User: What surface does this minibinder cover on its target, a DUF1931 family protein from Actinacidiphila oryziradicis?

Target sequence: MPVMAVSRFERFFRVAAELDVDKSDLKRYNDFISEKLYDLLLIAEATAKANGRDVLAPWDLPISKGLQESIHRFRDIDQEVELAPILQQLATYPPMDRAPSEETEARFPEIVGGLSLALAHAFKIIDPGVKNPQTKHWERAIAIFDLLL

Starting binder sequence: NSSSLSKEERVRMFYRGNVRGLMELIEMGASEEELRIAKRVYRRVYRRHRYNPSDALYDDLFRELLRAGIDEEYARAYVEAAREAAEEIRREQ

A model of the two together, with the target as the first chain:
């Protein structure tokens, strides 16, 4: 459902942090998600390699305490928003020497959901009054995530 | 103007283009089966071209998507997303 995908994305940000994120922000959102998931997968590949495995396992992913908390909060919000099915359809991975296992891939929607929740909260931390994140908010949020993830 | 792309640049071009393209197809109403097929074709074509974007790669991707039964409008959108992602990454150099 094409209209439903955009509306669920918008509803997620409204519910998560009272943000008015719209279709024009999807490009930046997709870029953020792909870059951060790729960064996690690079570390997971190094971990699998160091342990002599040819496939990435779920425990190879470096899920920080903060990201784990964001994943839990995403699950709660998503009972109402139902964004996870869209994230499942979007799920893919970059070319890698070690492919993620089926179990590892199954975690991608919730990891992306957690990153989305963390992004929403980062906008509010940067600017508590923001409703419609501008280019400066996106740049600052992304820069912070580049330092931590 | 760089003469060659690093491995990391090629990987990022592949991934950014793929994620953007899949979101476009989802918004246009592509079915779950069509998305699965598109993902498979995209990866196969990029691998065939050693993940090195070019007009030849984009032409091949378009043809292979059509051959696999993907609607022409979807195939065009997917290829354009891939092209735009690669161009943006080159500009970031």
């Amino acid at each position: 459902m094409p209209v439903m995908a955009v509306s669920r994305f918008e509803r997620f940000f409204r519910v998560a942090a009272e943000l008015d994120v719209d279709k024009s922000d999807l490009k930046r959102y997709n870029d953020f998600i792909s870059e951060k998931l790729y960064d996690l997968l690079l570390i997971a590949e190094a971990t699998a390699k160091a342990n002599g495995r040819d496939v990435l396992a779920p425990w190879d992913l470096p899920i920080s305490k903060g990201l784990q908390e964001s994943i839990h909060r995403f699950r709660d919000i998503d009972q109402e928003v139902e964004l996870a099915p869209i994230l499942q359809q979007l799920a893919t991975y970059p070319p890698m020497d070690r492919a993620p296992s089926e179990e590892t891939e199954a975690r991608f929607p919730e990891i992306v959901g957690g990153l989305s929740l963390a992004l929403a909260h980062a906008f509010k931390i940067i600017d508590p009054g923001v409703k419609n994140p501008q280019t400066k908010h996106w740049e600052r949020a992304i820069a912070i995530f580049d330092l931590l993830l | 103007n760089s003469s060659s792309l690093s491995k990391e640049e090629r990987v990022r071009m592949f991934y950014r283009g793929n994620v953007r393209g899949l979101m476009e197809l989802i918004e246009m109403g592509a079915s779950e089966e069509e998305l699965r097929i598109a993902k498979r074709v995209y990866r196969r074509v990029y691998r065939r071209h050693r993940y090195n974007p070019s007009d030849a790669l984009y032409d091949d991707l378009f043809r292979e998507l059509l051959r696999a039964g993907i609607d022409e409008e979807y195939a065009r959108a997917y290829v354009e997303a891939a092209r735009e992602a690669a161009e943006e990454i080159r500009r970031e150099q």

Expert: It covers a helical face running from K23 to L42 of the target, and a neighboring stretch from Q89 to D97 that passes from helix into loop. The binder's first helix makes most of the contacts, with help from its second and fourth. Nothing here has been assayed: all structures and effects on binding are a model's predictions.

User: Binder V19, in the first helix, rests against target N30, S34 and L90. Should I prioritize V19L?

Expert: Yes, predicted binding rises, and this mutant becomes the reference. The leucine touches target S34, while a hydrogen bond to target T92 passes from binder N18 to R43. A longer nonpolar side chain may fit better, though the contacts don't clearly explain the gain.

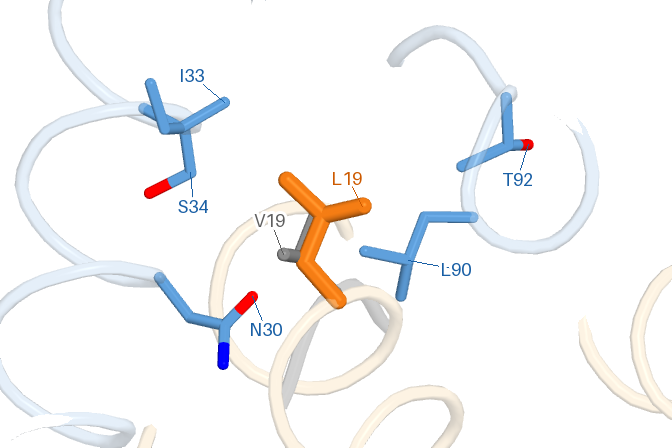
V19L near target N30, S34 and L90, with the old side chain gray, the new one orange and target residues blue. Only one of the repeated predictions is pictured each time, with dashes for its possible hydrogen bonds; only those that persist from model to model count as bonds in the text.

User: Binder L22 grazes target L90 and T92, and M23 lies against target N30 and L90. Does L22I/M23Q bind more tightly or more loosely than the reference?

Expert: Much more loosely, by prediction. No reliable pose emerges. Branching near the helix backbone or a polar amide beside target L90 could be responsible, but the substitutions can't be separated.

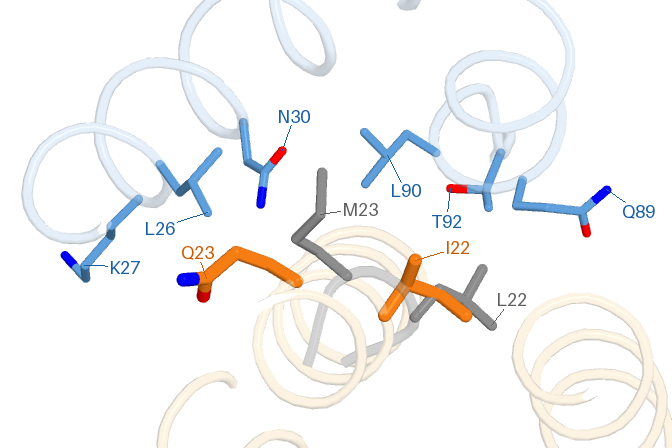
L22I/M23Q near target N30, L90 and T92.

User: What happens to affinity if only that methionine changes, with M23A?

Expert: Predicted affinity falls. Alanine scarcely reaches target N30 and L90, and a new salt bridge from binder E27 to target K23 doesn't compensate. Methionine's long nonpolar chain probably fills useful space.

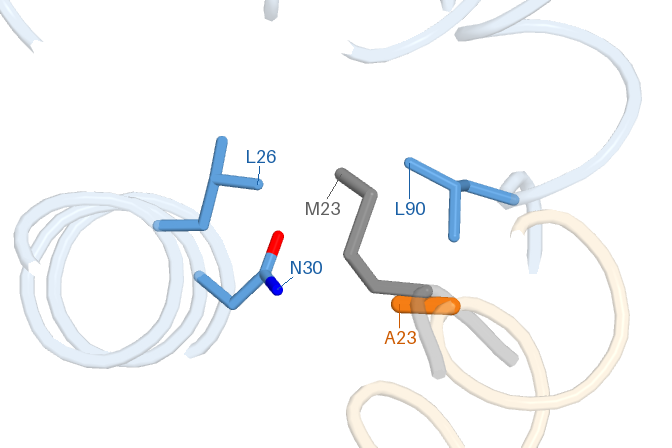
M23A near target L26, N30 and L90.

User: Early in the first helix, binder K7 forms a salt bridge with target D97, and E8 brushes target Y38. Should I prioritize K7P/E8W?

Expert: No, predicted binding falls sharply, and the model can't place the binder with confidence. Proline removes the positive charge and may disturb the helix, while tryptophan adds considerable bulk.

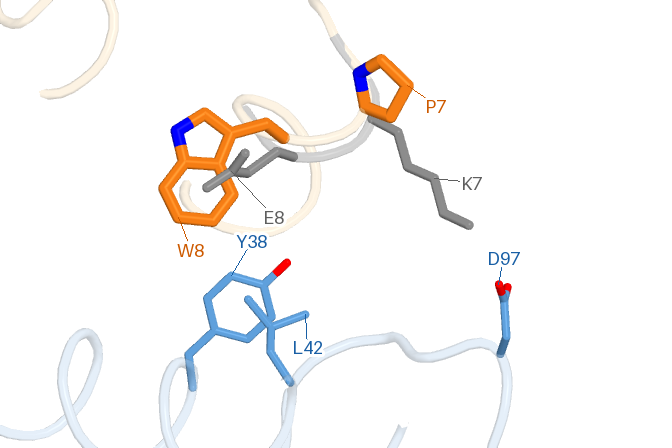
K7P/E8W laid onto the earlier design's pose, near target Y38, L42 and D97.

User: Is binding tighter or looser with K7L alone, at that same salt bridge?

Expert: It is predicted to be far looser, again with an uncertain pose. Leucine suits helices, so the charge that pairs with target D97, missing in both mutants, is probably what matters.

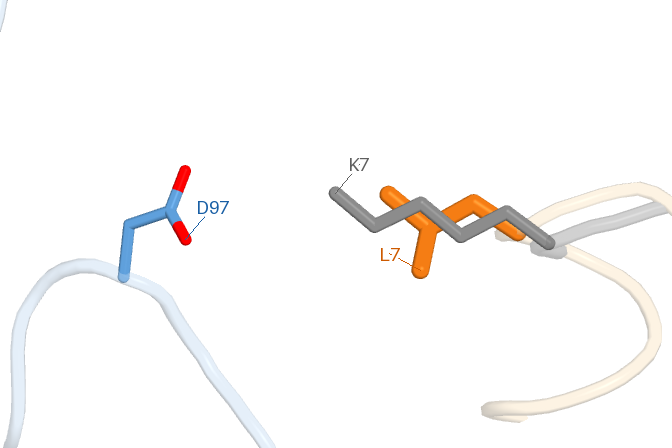
K7L near target D97.

User: Binder F14 sits on target P94 and P95, while R16 touches target D31 and pairs with E35. What does F14M/R16Q do to affinity?

Expert: Computed affinity drops steeply. Methionine keeps P95 but loses P94. Glutamine hydrogen bonds to target D31 and S34, but the E35 salt bridge is gone, as is the one from binder R20 to D31. Aromatic rings stack well on prolines, so lost packing and lost charge pairing are both plausible causes.

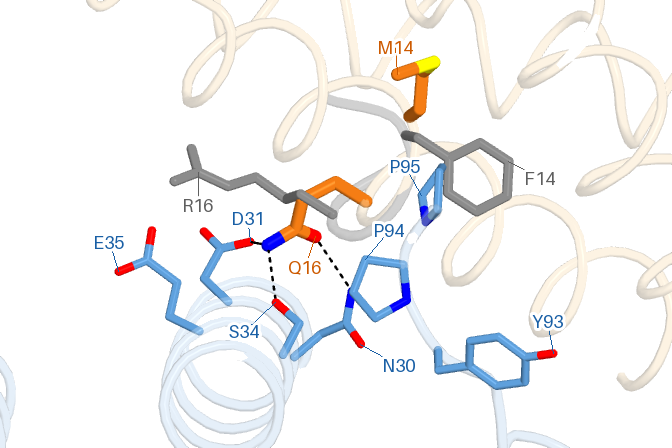
F14M/R16Q near target D31, S34, E35, P94 and P95.

User: Binder R12 forms salt bridges with target E35 and D39 and leans on Y38, and M23 meets target N30 and L90. Is R12Y/M23N worth prioritizing?

Expert: No, expected binding is far weaker, with no trustworthy pose. Tyrosine can't balance the acidic pair, and asparagine is shorter and more polar than methionine. Either could be costly.

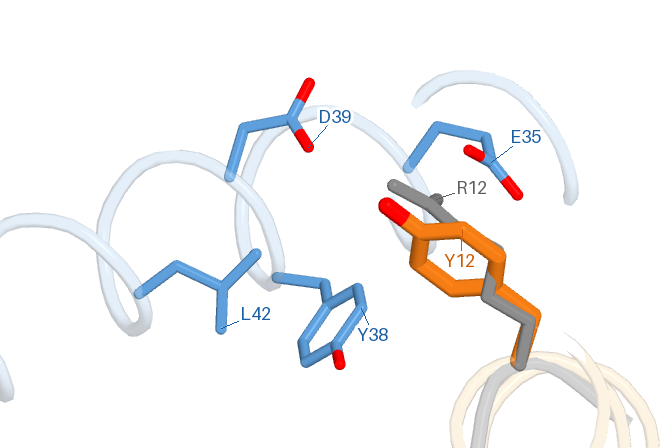
R12Y laid onto the earlier design's pose, near target E35, Y38 and D39.

User: Binder E88, in the fourth helix, pairs with target K27 but lies near the like charge of D31. With R12's salt bridges also replaced, is R12M/E88I tighter or looser?

Expert: Far looser, in the prediction. The binder shifts, leaving M12 just grazing target P94 and I88 without a lasting contact. The charge pairs at these positions may hold the helices in register.

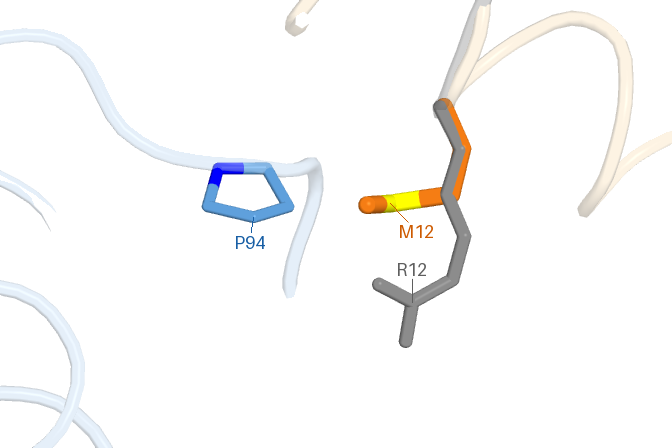
R12M near target P94, with the old binder laid onto the new pose.

User: Binder R20 pairs with target D31 and touches the similarly charged K27, R12 holds the acidic pair, and F14 covers the prolines. What happens to affinity with R12L/F14Y/R20Y?

Expert: Modelled affinity falls a long way, and the pose is unresolved. Losing the arginines that face acidic residues is a likely cause, though the added hydroxyl at 14 can't be judged separately.

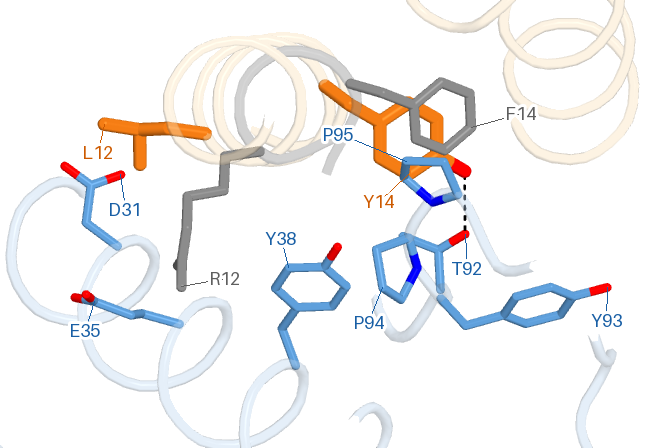
R12L and F14Y near target E35, Y38, P94 and P95.

User: Should I prioritize E88Y by itself, replacing the binder's partner for target K27?

Expert: No, predicted binding falls greatly, and no dependable pose is found. The salt bridge to K27 apparently outweighs any repulsion from target D31.

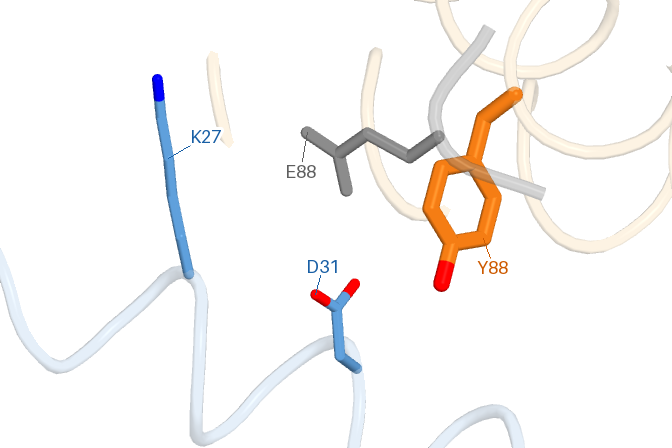
E88Y near target K27 and D31.

User: Binder Y15 contacts target S34, L37, Y38, T92, Y93 and P94, and hydrogen bonds to the T92 backbone. Does Y15V tighten or loosen binding?

Expert: It loosens predicted binding greatly. Valine retains only S34 and P94. It seems too short to fill the groove between the target's helix and loop.

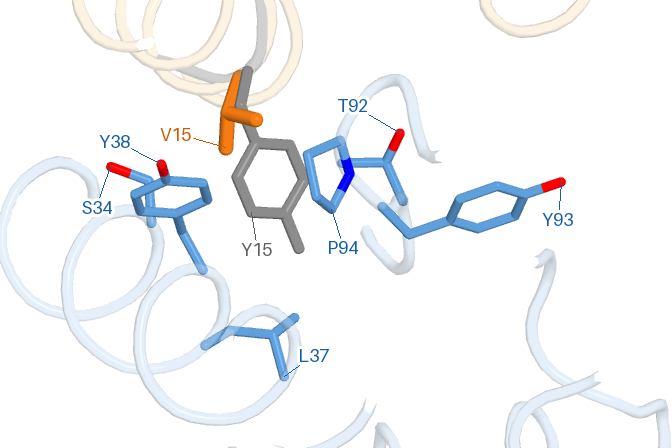
Y15V near target S34, L37, Y38, T92, Y93 and P94.

User: Binder R16 pairs with target E35, L19 touches target S34, and L22 skims target L90 and T92. How does affinity respond to R16H/L19Y/L22F?

Expert: It is predicted to fall sharply. The pose shifts: H16 only grazes target K27, Y19 turns to target L26, K27 and N30, and F22 meets target Q89 and L90. Binder R12 also loses its bridge to E35. The larger rings may displace the helix just as R16's anchoring charge is removed.

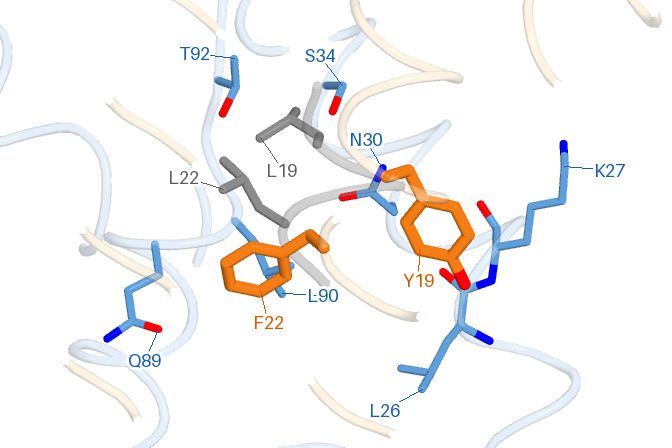
L19Y and L22F near target L26, K27, N30, Q89 and L90.

User: Binder E27 rests on target V6, R20 pairs with target D31, and L22 lies at the edge of target L90. Should I prioritize R20H/L22W/E27F?

Expert: No, computed binding is much weaker, and the binder's placement is uncertain. Lost charges or crowding by the rings could explain it, with no single substitution isolated.

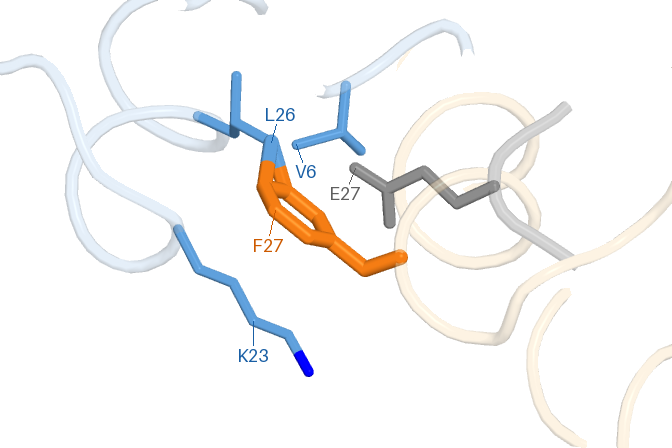
E27F near target V6, K23 and L26.

User: With binder F14 on the target's prolines and E27 on its V6, is F14M/E27K tighter or looser than the reference?

Expert: Much looser, the model predicts. Methionine again loses target P94, and the new lysine lies against target K23, where like charges may repel. Both F14M mutants fare badly, which suggests the ring matters, though each carries another substitution.

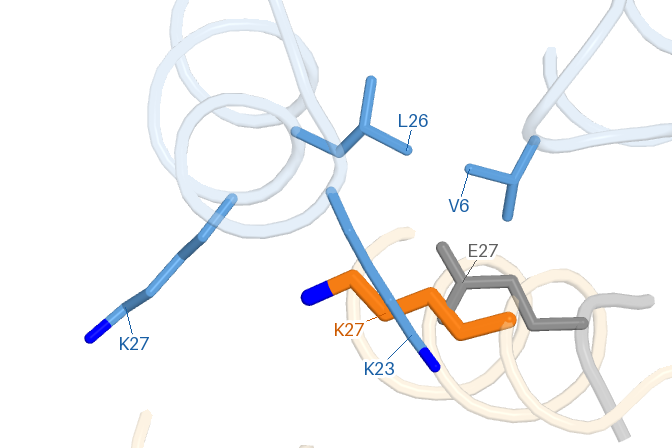
E27K near target V6, K23, L26 and K27.

User: Binder I26 nestles against target Q89 and L90. What happens to affinity with I26A?

Expert: Predicted affinity drops heavily, and no convincing pose remains. Alanine probably leaves too little nonpolar bulk to cover L90.

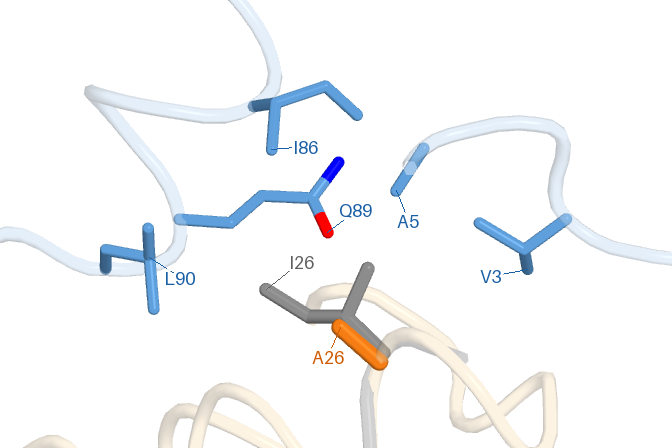
I26A laid onto the earlier design's pose, near target I86, Q89 and L90.

User: Binder E8 brushes target Y38, and V11 sits between target Y38 and P95. Should I prioritize E8D/V11R?

Expert: Yes, predicted binding rises, and this mutant becomes the reference, keeping V19L. D8 hydrogen bonds to Y38. R11 still contacts Y38 and P95, and adds salt bridges with target E45 and D97 and a hydrogen bond to the P95 backbone. Arginine's stem appears to replace valine's packing while its tip reaches acidic residues, though the gain belongs to the pair.

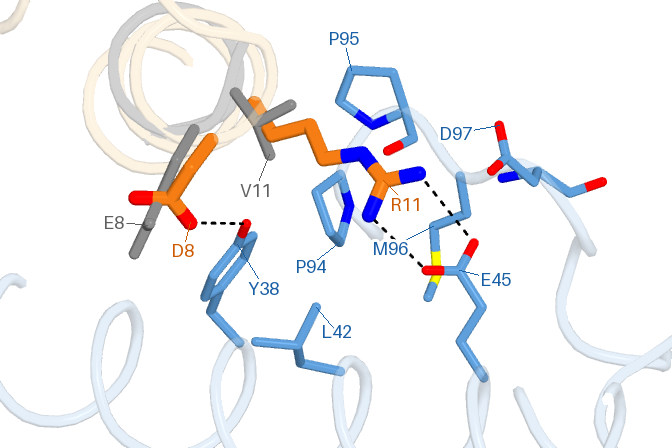
E8D/V11R near target Y38, E45, P95 and D97.

User: Binder Y15 fills the groove, L19 now touches target N30, S34 and T92, and E32, in the second helix, touches target Q89. Is Y15M/L19F/E32D tighter or looser?

Expert: Tighter, by prediction, and it becomes the reference, with E8D/V11R retained. M15 keeps target L37, Y38, T92, Y93 and P94, giving up S34 and the hydrogen bond. F19 spans target N30, I33, S34, L90 and A91, and D32 forms a backbone hydrogen bond with Q89. Binder R11 loses its bridge to D97.

Methionine seems to have the reach that valine lacks, and phenylalanine may join the target's helix and loop more fully than leucine. Tyrosine at 19 fares badly with different companions, so a ring alone is no guarantee, and no one substitution can take the credit.

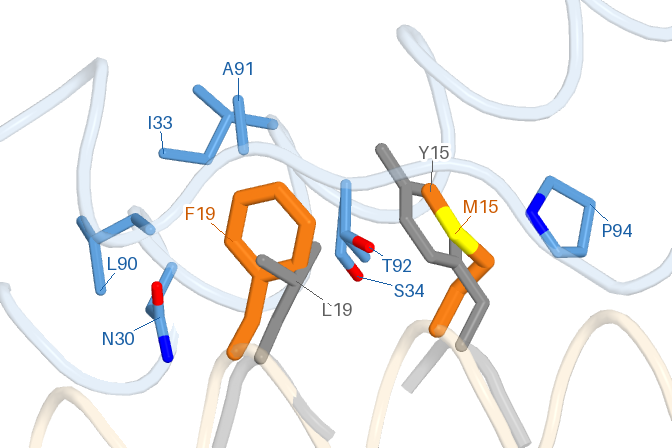
Y15M and L19F near target N30, I33, S34, L90, T92 and P94.

User: Binder D8 hydrogen bonds to target Y38, F19 spans the patch from target N30 to A91, and E88 pairs with target K27. What happens to affinity with D8I/F19N/E88Y?

Expert: Expected affinity falls steeply. I8 hardly meets Y38, N19 holds only N30, and Y88 has no steady partner. E88Y is already damaging alone in an earlier reference, and the lost hydrogen bond and nonpolar cover probably add to the cost.

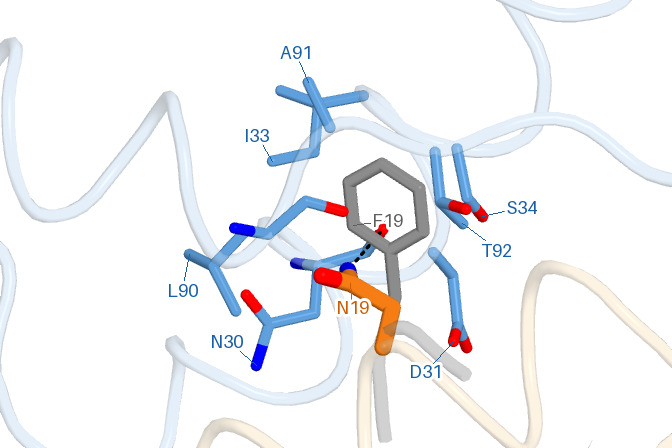
F19N near target N30, I33, S34, L90 and A91.

User: Which design comes out best overall?

Expert: The one carrying E8D/V11R/Y15M/V19F/E32D relative to the start. It is predicted to bind far better than the starting binder, with a confidently modelled interface.

Final sequence: NSSSLSKDERRRMFMRGNFRGLMELIEMGASDEELRIAKRVYRRVYRRHRYNPSDALYDDLFRELLRAGIDEEYARAYVEAAREAAEEIRREQ

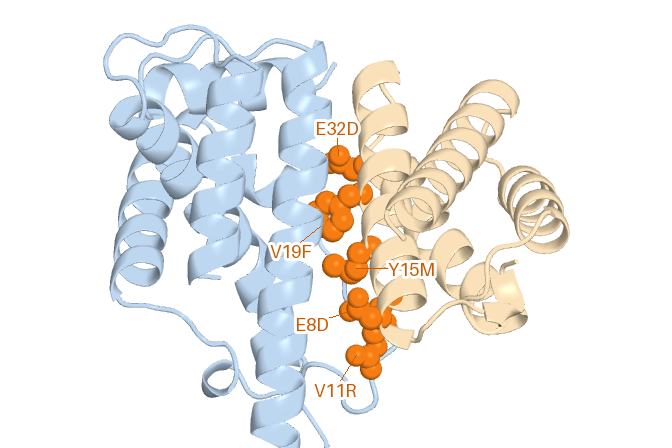
The whole final complex, with the target pale blue, the binder pale orange and side chains that differ from the start as orange spheres.

User: What does this target want from a binder?

Expert: The predictions favor a helix with a nonpolar center and charged flanks. In the center, they favor binder F14 on target P94 and P95, a long side chain such as methionine at 15 reaching target L37 and Y38, and phenylalanine at 19 between target I33 and L90. Binder L22 and I26 cover target L90, with M23 alongside on target N30.

Around that center, they favor positive binder residues facing the target's acids: K7 for D97, R11 for E45, R12 for E35 and D39, R16 for E35, and R20 for D31. Binder D8 bonds to target Y38, and binder E88 supplies a negative partner for target K27. From the second helix, binder D32, K39 and R43 hydrogen bond along target Q88 to Y93, though K39 and R43 are never varied.

The clearest things to avoid, each seen in a single substitution, are short side chains at binder positions 15, 23 and 26, and loss of the charge at 7 or 88. Removing the arginines at 12, 16 or 20, putting large rings at 22, or placing lysine at 27 also looks unfavorable, but that evidence comes only from combined substitutions.